A binder for this site on a DUF5618 domain-containing protein from Bacteroidota has a mixed surface to cover. Aromatic and aliphatic side chains lie along the target's helices, with acidic and basic groups close by, so nonpolar packing and charge pairing must be managed together. The starting design is a 65-residue minibinder with two helices.

Target sequence: MKKKDSIEKARQYVEKAKKILEKNGKFYEATETYQNNKCVKRAGNRLWKACLIALEAAFPNVEGKGRILVDKYKEVAQCDKKLHDCIFNTYYITYLAMGYDGTSVKTITDVGFEYANLLIDHCAILCNQQKI

Starting binder: QKKETLEYLLKELFSLYYRLLKRILEDSSSDDGDDEDDIEKRKEKIEDLPPLFMRILSKILAKLQ

Here is the predicted structure of the unmutated complex.
Amino acid sequence: MKKKDSIEKARQYVEKAKKILEKNGKFYEATETYQNNKCVKRAGNRLWKACLIALEAAFPNVEGKGRILVDKYKEVAQCDKKLHDCIFNTYYITYLAMGYDGTSVKTITDVGFEYANLLIDHCAILCNQQKI
Amino acid sequence: QKKETLEYLLKELFSLYYRLLKRILEDSSSDDGDDEDDIEKRKEKIEDLPPLFMRILSKILAKLQ
Repeated sequence: MKKKDSIEKARQYVEKAKKILEKNGKFYEATETYQNNKCVKRAGNRLWKACLIALEAAFPNVEGKGRILVDKYKEVAQCDKKLHDCIFNTYYITYLAMGYDGTSVKTITDVGFEYANLLIDHCAILCNQQKI
Repeated sequence: QKKETLEYLLKELFSLYYRLLKRILEDSSSDDGDDEDDIEKRKEKIEDLPPLFMRILSKILAKLQ
């Protein structure tokens, strides 16, 4: 899969995560909270998968599993300070707070989308700069 | 109403911060990682949390303005 197609796939996963929350989150406006935590878990898992797709496109030679893989991505991302600094925060919100915990708080999920998009945007920049 | 909602959201934010910190500390203790690389990685993860916390806090507080 070409890097441009991978970045587009990552953005499609972000959009799928957004639709999951909009359609099935059972949003309670008075507290700005989602009542369906399983739905938040699904959205968070898709957001983090989107980030992994983008990271793989930008750094195709990185191998690993789980937390070790995230550590390796942070190390190789030193070439882009904003990406390097946000990788674990993106992981903490999308994978742990949303995917594992199923947070009810819309403000937290909003930050999850913001960080995922920031991460993907910087991966896209790196893909455009890379030589053949 | 807004005050009660704010108190709830702040409580959830602090709960998140505590759980993330606890997970970082527990992962370090479950690794037999007393080497300097593991200690430095744990410190870096802990130092990543305040910017995330402040970003979420700022958004919650902005809803009062």

All structures and outcomes here come from computation, not from laboratory measurement. Each round makes substitutions in the parent sequence, the best design up to that point, and is compared with it.

## Round 1: I24M + K41R

I24M + K41R ranks worse than the parent sequence. In the parent, binder Ile24 rests against target Tyr92 and binder Lys41 forms a salt bridge with target Glu75. The substitutions preserve nonpolar character and positive charge, respectively, yet the variant cannot be placed reliably on the target. Either could be responsible.

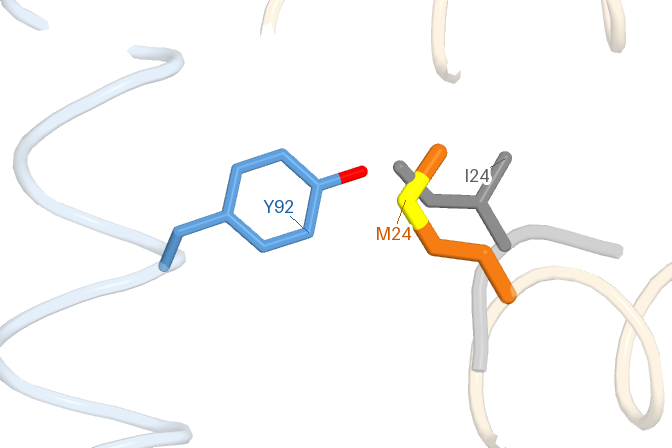
I24M beside target Tyr92, with the old side chain in gray, the new one in orange and the target in blue. These views use one predicted model apiece and draw its polar contacts as dashes; the text follows the consensus of the predictions, so the two can differ.

## Round 2: T5V

With T5V the ranking is essentially unchanged. Valine is threonine's shape with a methyl in place of the hydroxyl, and it touches target Thr31 just as binder Thr5 does. The hydroxyl appears dispensable, but the parent sequence stays.

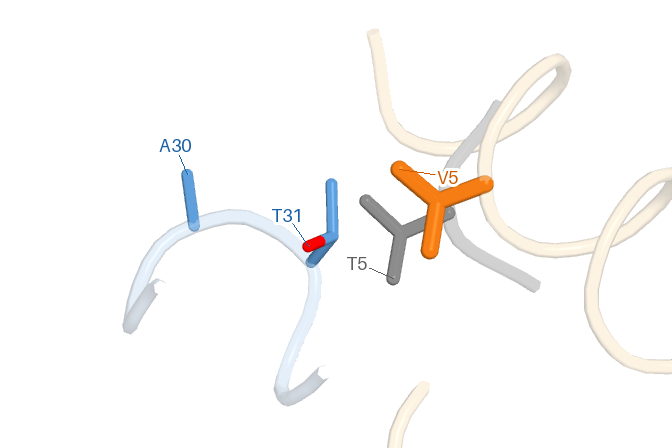
T5V near target Ala30 and Thr31.

## Round 3: D31E + D48E

D31E + D48E scores above the parent sequence and replaces it. Binder position 31 makes no lasting target contact either way. Binder Glu48 keeps the salt bridge to target Lys74 but loses Asp48's backbone hydrogen bond with target Asn89, while binder Arg55 gains a hydrogen bond to target Tyr115. Glutamate's longer reach may suit the site, though neither substitution is tested alone.

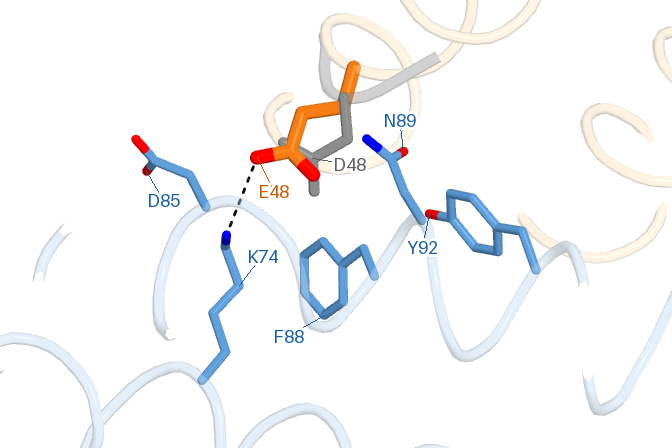
D48E among target Lys74, Phe88, Asn89 and Tyr92.

## Round 4: Y8K + I24L

Y8K + I24L ranks far lower, with no dependable binding pose. Binder Tyr8 normally touches target Thr33 and hydrogen bonds to target Ser104; lysine replaces its ring with a flexible, charged chain. Leucine shifts the branch point of binder Ile24, next to target Tyr92. The two effects cannot be separated.

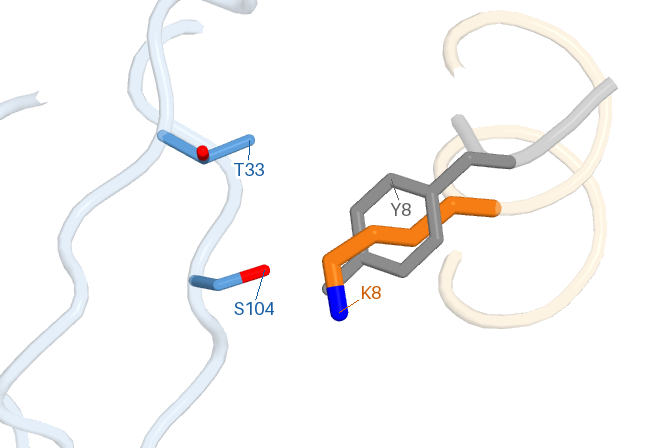
Y8K near target Thr33 and Ser104.

## Round 5: I24F

The modelled interaction gets much weaker with I24F, and the binder's placement becomes uncertain. This time the loss belongs to binder position 24 alone. Methionine, leucine and phenylalanine all lack isoleucine's branch next to the backbone, so its particular shape may matter for packing against target Tyr92.

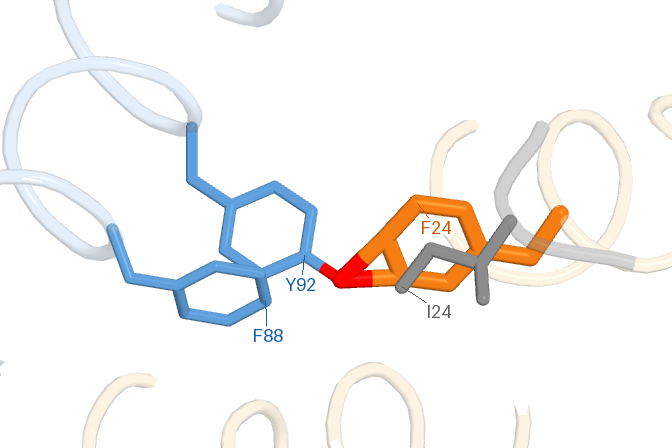
I24F beside target Phe88 and Tyr92.

## Round 6: E48R + R55Q

E48R + R55Q scores about level with the parent sequence, which is retained. Binder Arg48 gives up the salt bridge to target Lys74, instead pairing with target Asp85, hydrogen bonding to His84 and touching Phe88. Binder Gln55 loses the salt bridge to target Glu114 but still hydrogen bonds to Tyr115. The charge reversal is plausibly tolerated because partners of both signs lie within reach.

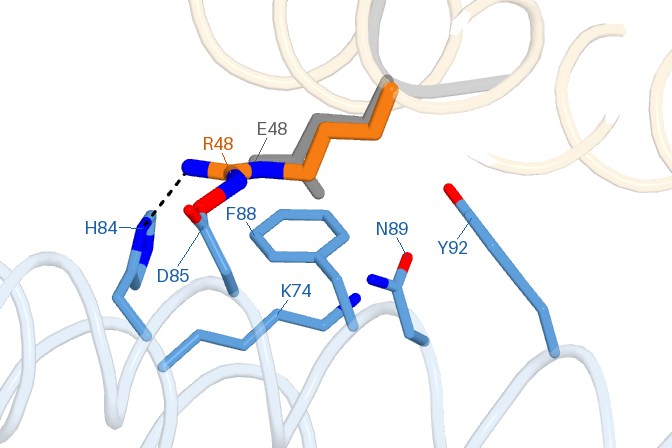
E48R among target Lys74, His84, Asp85 and Phe88.

## Round 7: L20Y + L61V

L20Y + L61V ranks higher and becomes the parent sequence. Binder Tyr20 keeps leucine's packing against target Tyr92 and Leu96 and extends it to Ala97. It also hydrogen bonds to target Asp101 and the backbone of Leu96 and Ala97, which leucine's side chain cannot do. Binder position 61 has no steady target contact before or after, so tyrosine is the likelier cause, although it is not isolated.

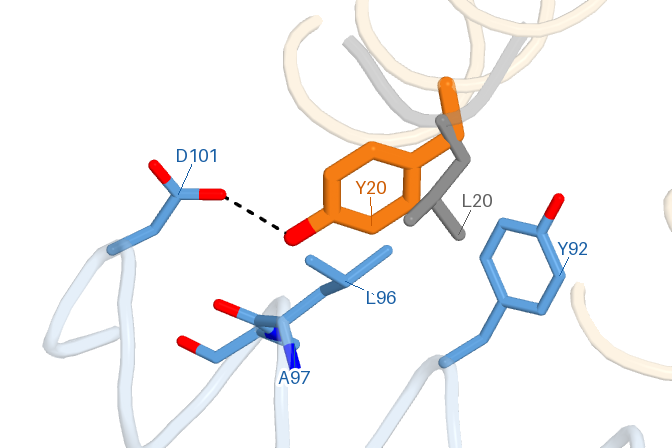
L20Y with target Tyr92, Leu96, Ala97 and Asp101.

## Round 8: R23A + L49A

R23A + L49A scores far below the parent sequence and yields no trustworthy pose. In the parent, binder Arg23 lies against target Leu96, and binder Leu49 against target Phe88 and Tyr92. Cutting both back to a methyl group probably leaves this nonpolar surface poorly covered.

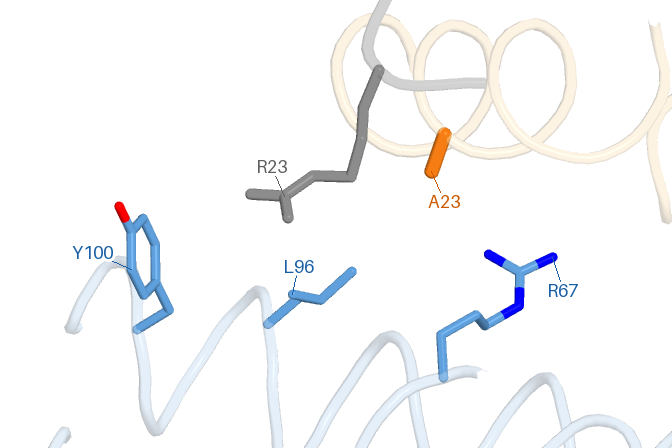
R23A near target Arg67, Leu96 and Tyr100.

## Round 9: L52F + K63N

For L52F + K63N, the ranking is much worse and the docking unreliable. Binder Leu52 fits among target Asn89, Ile93 and Tyr115, where a ring may be too bulky. Binder Lys63 forms salt bridges with target Glu32 and Asp110, which neutral asparagine cannot reproduce. Either loss could account for the result.

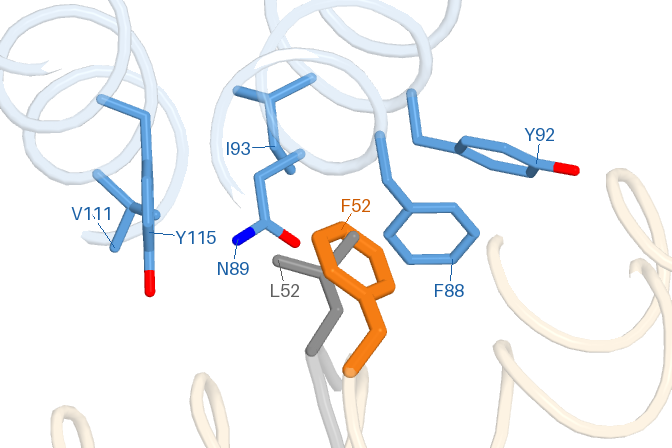
L52F among target Asn89, Tyr92, Ile93 and Tyr115.

## Round 10: L9A + R55H

L9A + R55H leaves the ranking about where it is, and the parent sequence stays. Binder Ala9 only grazes target Val105, against which leucine packs, but binder Tyr8 now reaches that valine. Binder His55 trades the salt bridge with target Glu114 for a hydrogen bond and lies against Val111 and Tyr115. These gains may offset the losses, which include binder Lys63's salt bridge to target Asp110.

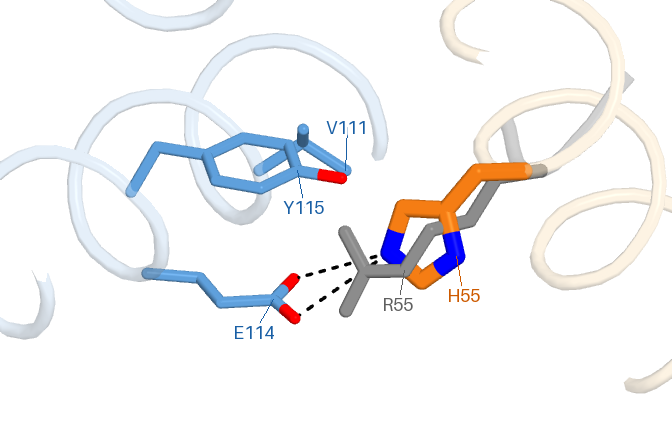
R55H beside target Val111, Glu114 and Tyr115.

## Round 11: L49F

L49F alone ranks far worse, leaving the binder without a well-defined position. Binder Leu49 packs against target Phe88 and Tyr92, but aromatic neighbours do not guarantee room for another ring. Together with the alanine variant in round 8, this suggests a space suited to leucine's size.

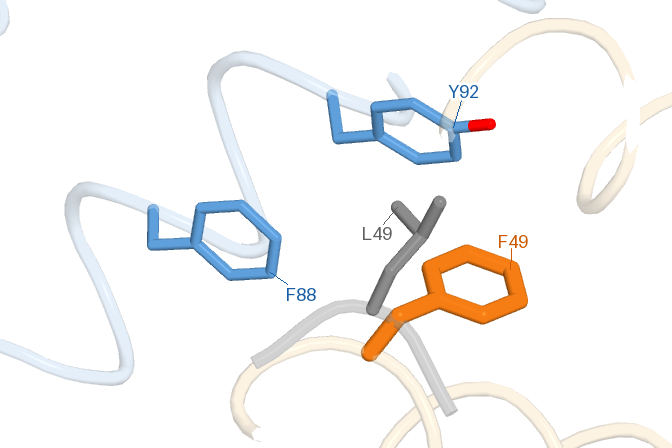
L49F beside target Phe88 and Tyr92.

## Round 12: L52Y + R55N

With L52Y + R55N, the modelled interaction becomes much weaker and no reliable pose emerges. Asparagine cannot keep binder Arg55's salt bridge to target Glu114, but variants with glutamine or histidine there hold their rank. Suspicion therefore falls more on binder position 52, where a ring again replaces the leucine that fits against target Asn89, Ile93 and Tyr115.

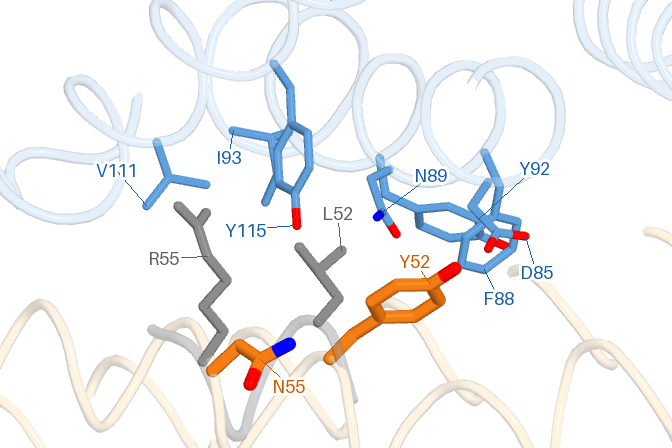
L52Y + R55N laid onto the earlier design's pose, near target Asn89, Ile93, Val111 and Tyr115.

## Round 13: K59Y

K59Y scores far below the parent sequence, and its placement is uncertain. Binder Lys59 lies across target Thr107 and Val111, a reminder that lysine offers a hydrocarbon chain as well as a charge. Tyrosine is broader, stiffer and neutral, and may suit neither that packing nor the target's nearby acidic groups.

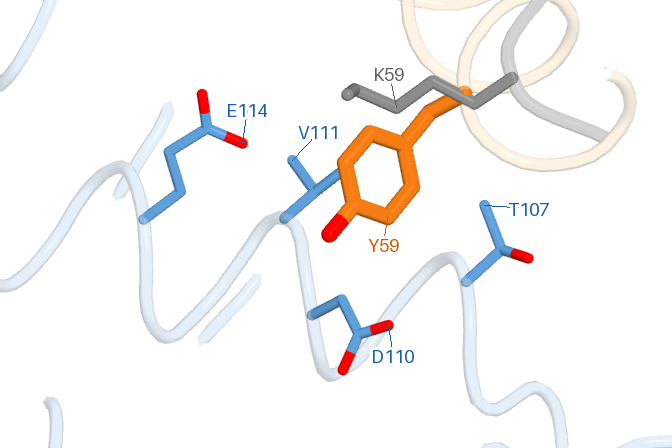
K59Y laid onto the earlier design's pose, near target Thr107, Asp110, Val111 and Glu114.

## Round 14: Y8N + K59S

Y8N + K59S also ranks much lower, with no convincing pose. Asparagine may be too short to keep binder Tyr8's hydrogen bond to target Ser104, and serine lacks the chain that binder Lys59 lays over target Thr107 and Val111. A need for lysine's shape or charge would fit both this round and the previous one, but position 8 may contribute.

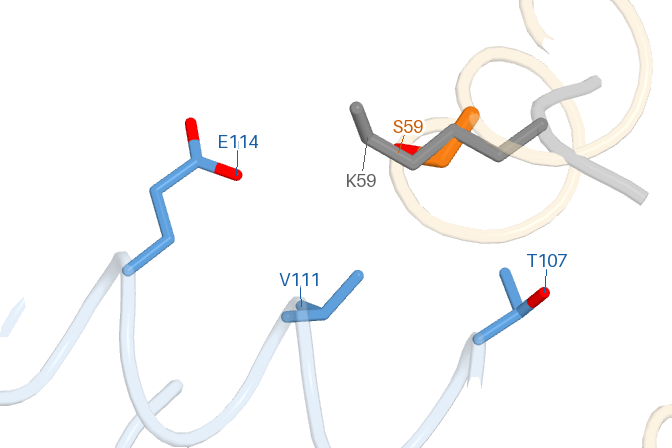
K59S near target Thr107, Val111 and Glu114.

## Round 15: L16I + I60V

The modelled interaction weakens sharply with L16I + I60V, and the complex is no longer predicted reliably. In the parent sequence, binder Leu16 touches target Asp101 and binder Ile60 touches target Thr107. One substitution moves a branch and the other removes a carbon, so a close fit may matter at one or both sites.

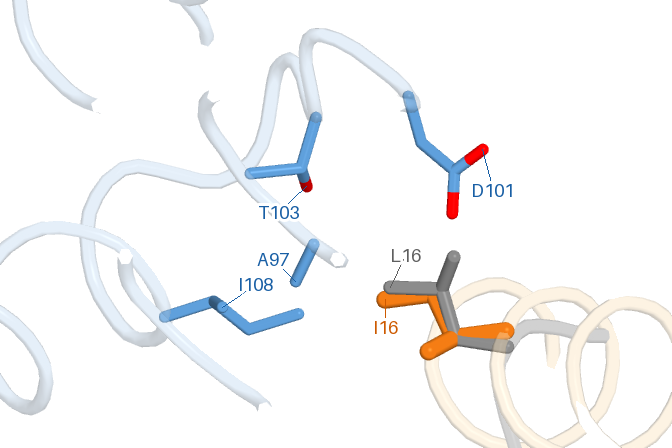
L16I among target Ala97, Asp101, Thr103 and Ile108.

## Round 16: D38A

D38A ranks better and is carried forward as the parent sequence. Neither Asp38 nor Ala38 of the binder holds a contact with the target, so contacts do not explain the gain. Alanine might stabilize the second helix or relieve repulsion in this acidic stretch of the binder.

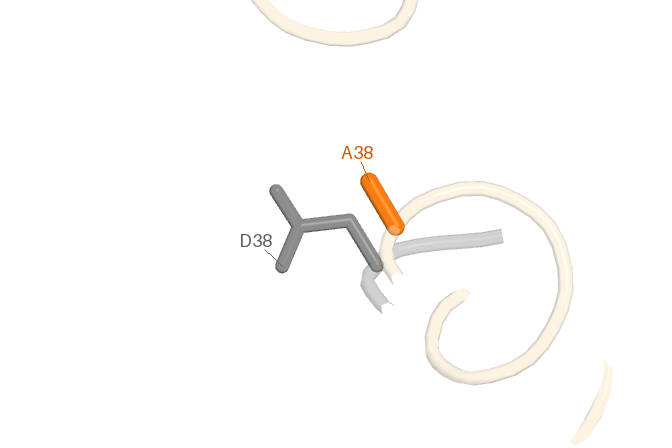
D38A, with no target residue close enough to be drawn.

## Round 17: E48I + K63H

E48I + K63H scores far below the parent sequence, which stays. Binder Glu48 by now forms salt bridges with target Arg67 and Lys74, hydrogen bonds to Tyr92 and packs against Phe88 and Tyr92; isoleucine keeps only the Phe88 contact. Binder His63 hydrogen bonds to target Glu32, but loses lysine's salt bridges to Glu32 and Asp110 and its hydrogen bond to Thr107. Losing charge pairs at both positions probably explains the drop.

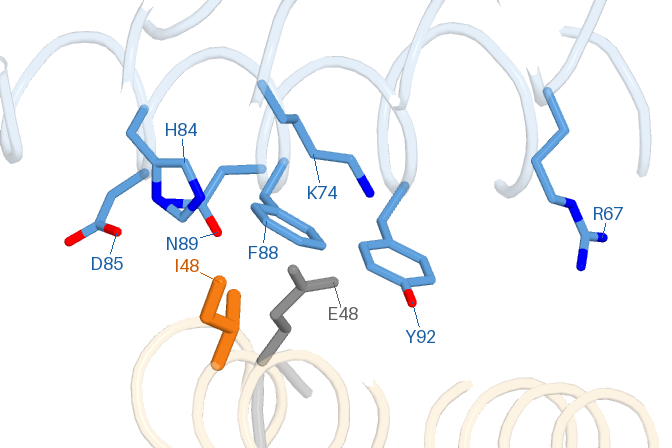
E48I among target Arg67, Lys74, Phe88 and Tyr92.

## The resulting design

The best design is that of round 16, carrying L20Y + D31E + D38A + D48E + L61V. It ranks far above the starting binder, and its interface is predicted with confidence.

Final binder: QKKETLEYLLKELFSLYYRYLKRILEDSSSEDGDDEDAIEKRKEKIEELPPLFMRILSKIVAKLQ

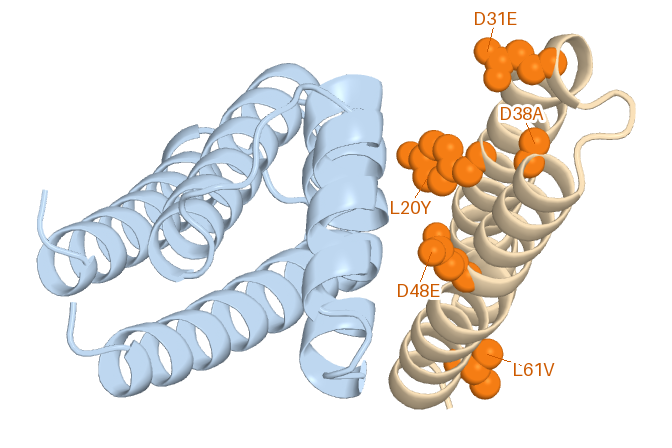
The final complex, with the target in pale blue, the binder in pale orange and side chains that differ from the start as orange spheres.

## What the target wants

The predictions favor closely fitted aliphatic side chains against the target's Phe88, Tyr92, Ile93, Val111 and Tyr115, supplied by binder Leu49, Leu52 and Ile56. Binder Ile24 is also best kept, although it makes no steady contact in the final model. Tyrosine appears to suit binder position 20, where it combines packing with hydrogen bonds around target Leu96, Ala97 and Asp101.

Around this core, the predictions favor long, charged binder side chains: Glu48 toward target Arg67 and Lys74, Lys59 across target Thr107 and Val111, and Lys63 toward target Glu32 and Asp110. Binder positions 5, 9 and 55 seem more forgiving, and alanine is preferred to aspartate at 38, away from the interface.

The clearest things to avoid are phenylalanine at binder positions 24 and 49 and tyrosine at 59. Paired substitutions also argue, less directly, against rings at 52, removing the charge at 63, and shortening or reshaping binder Tyr8, Leu16, Arg23 and Ile60.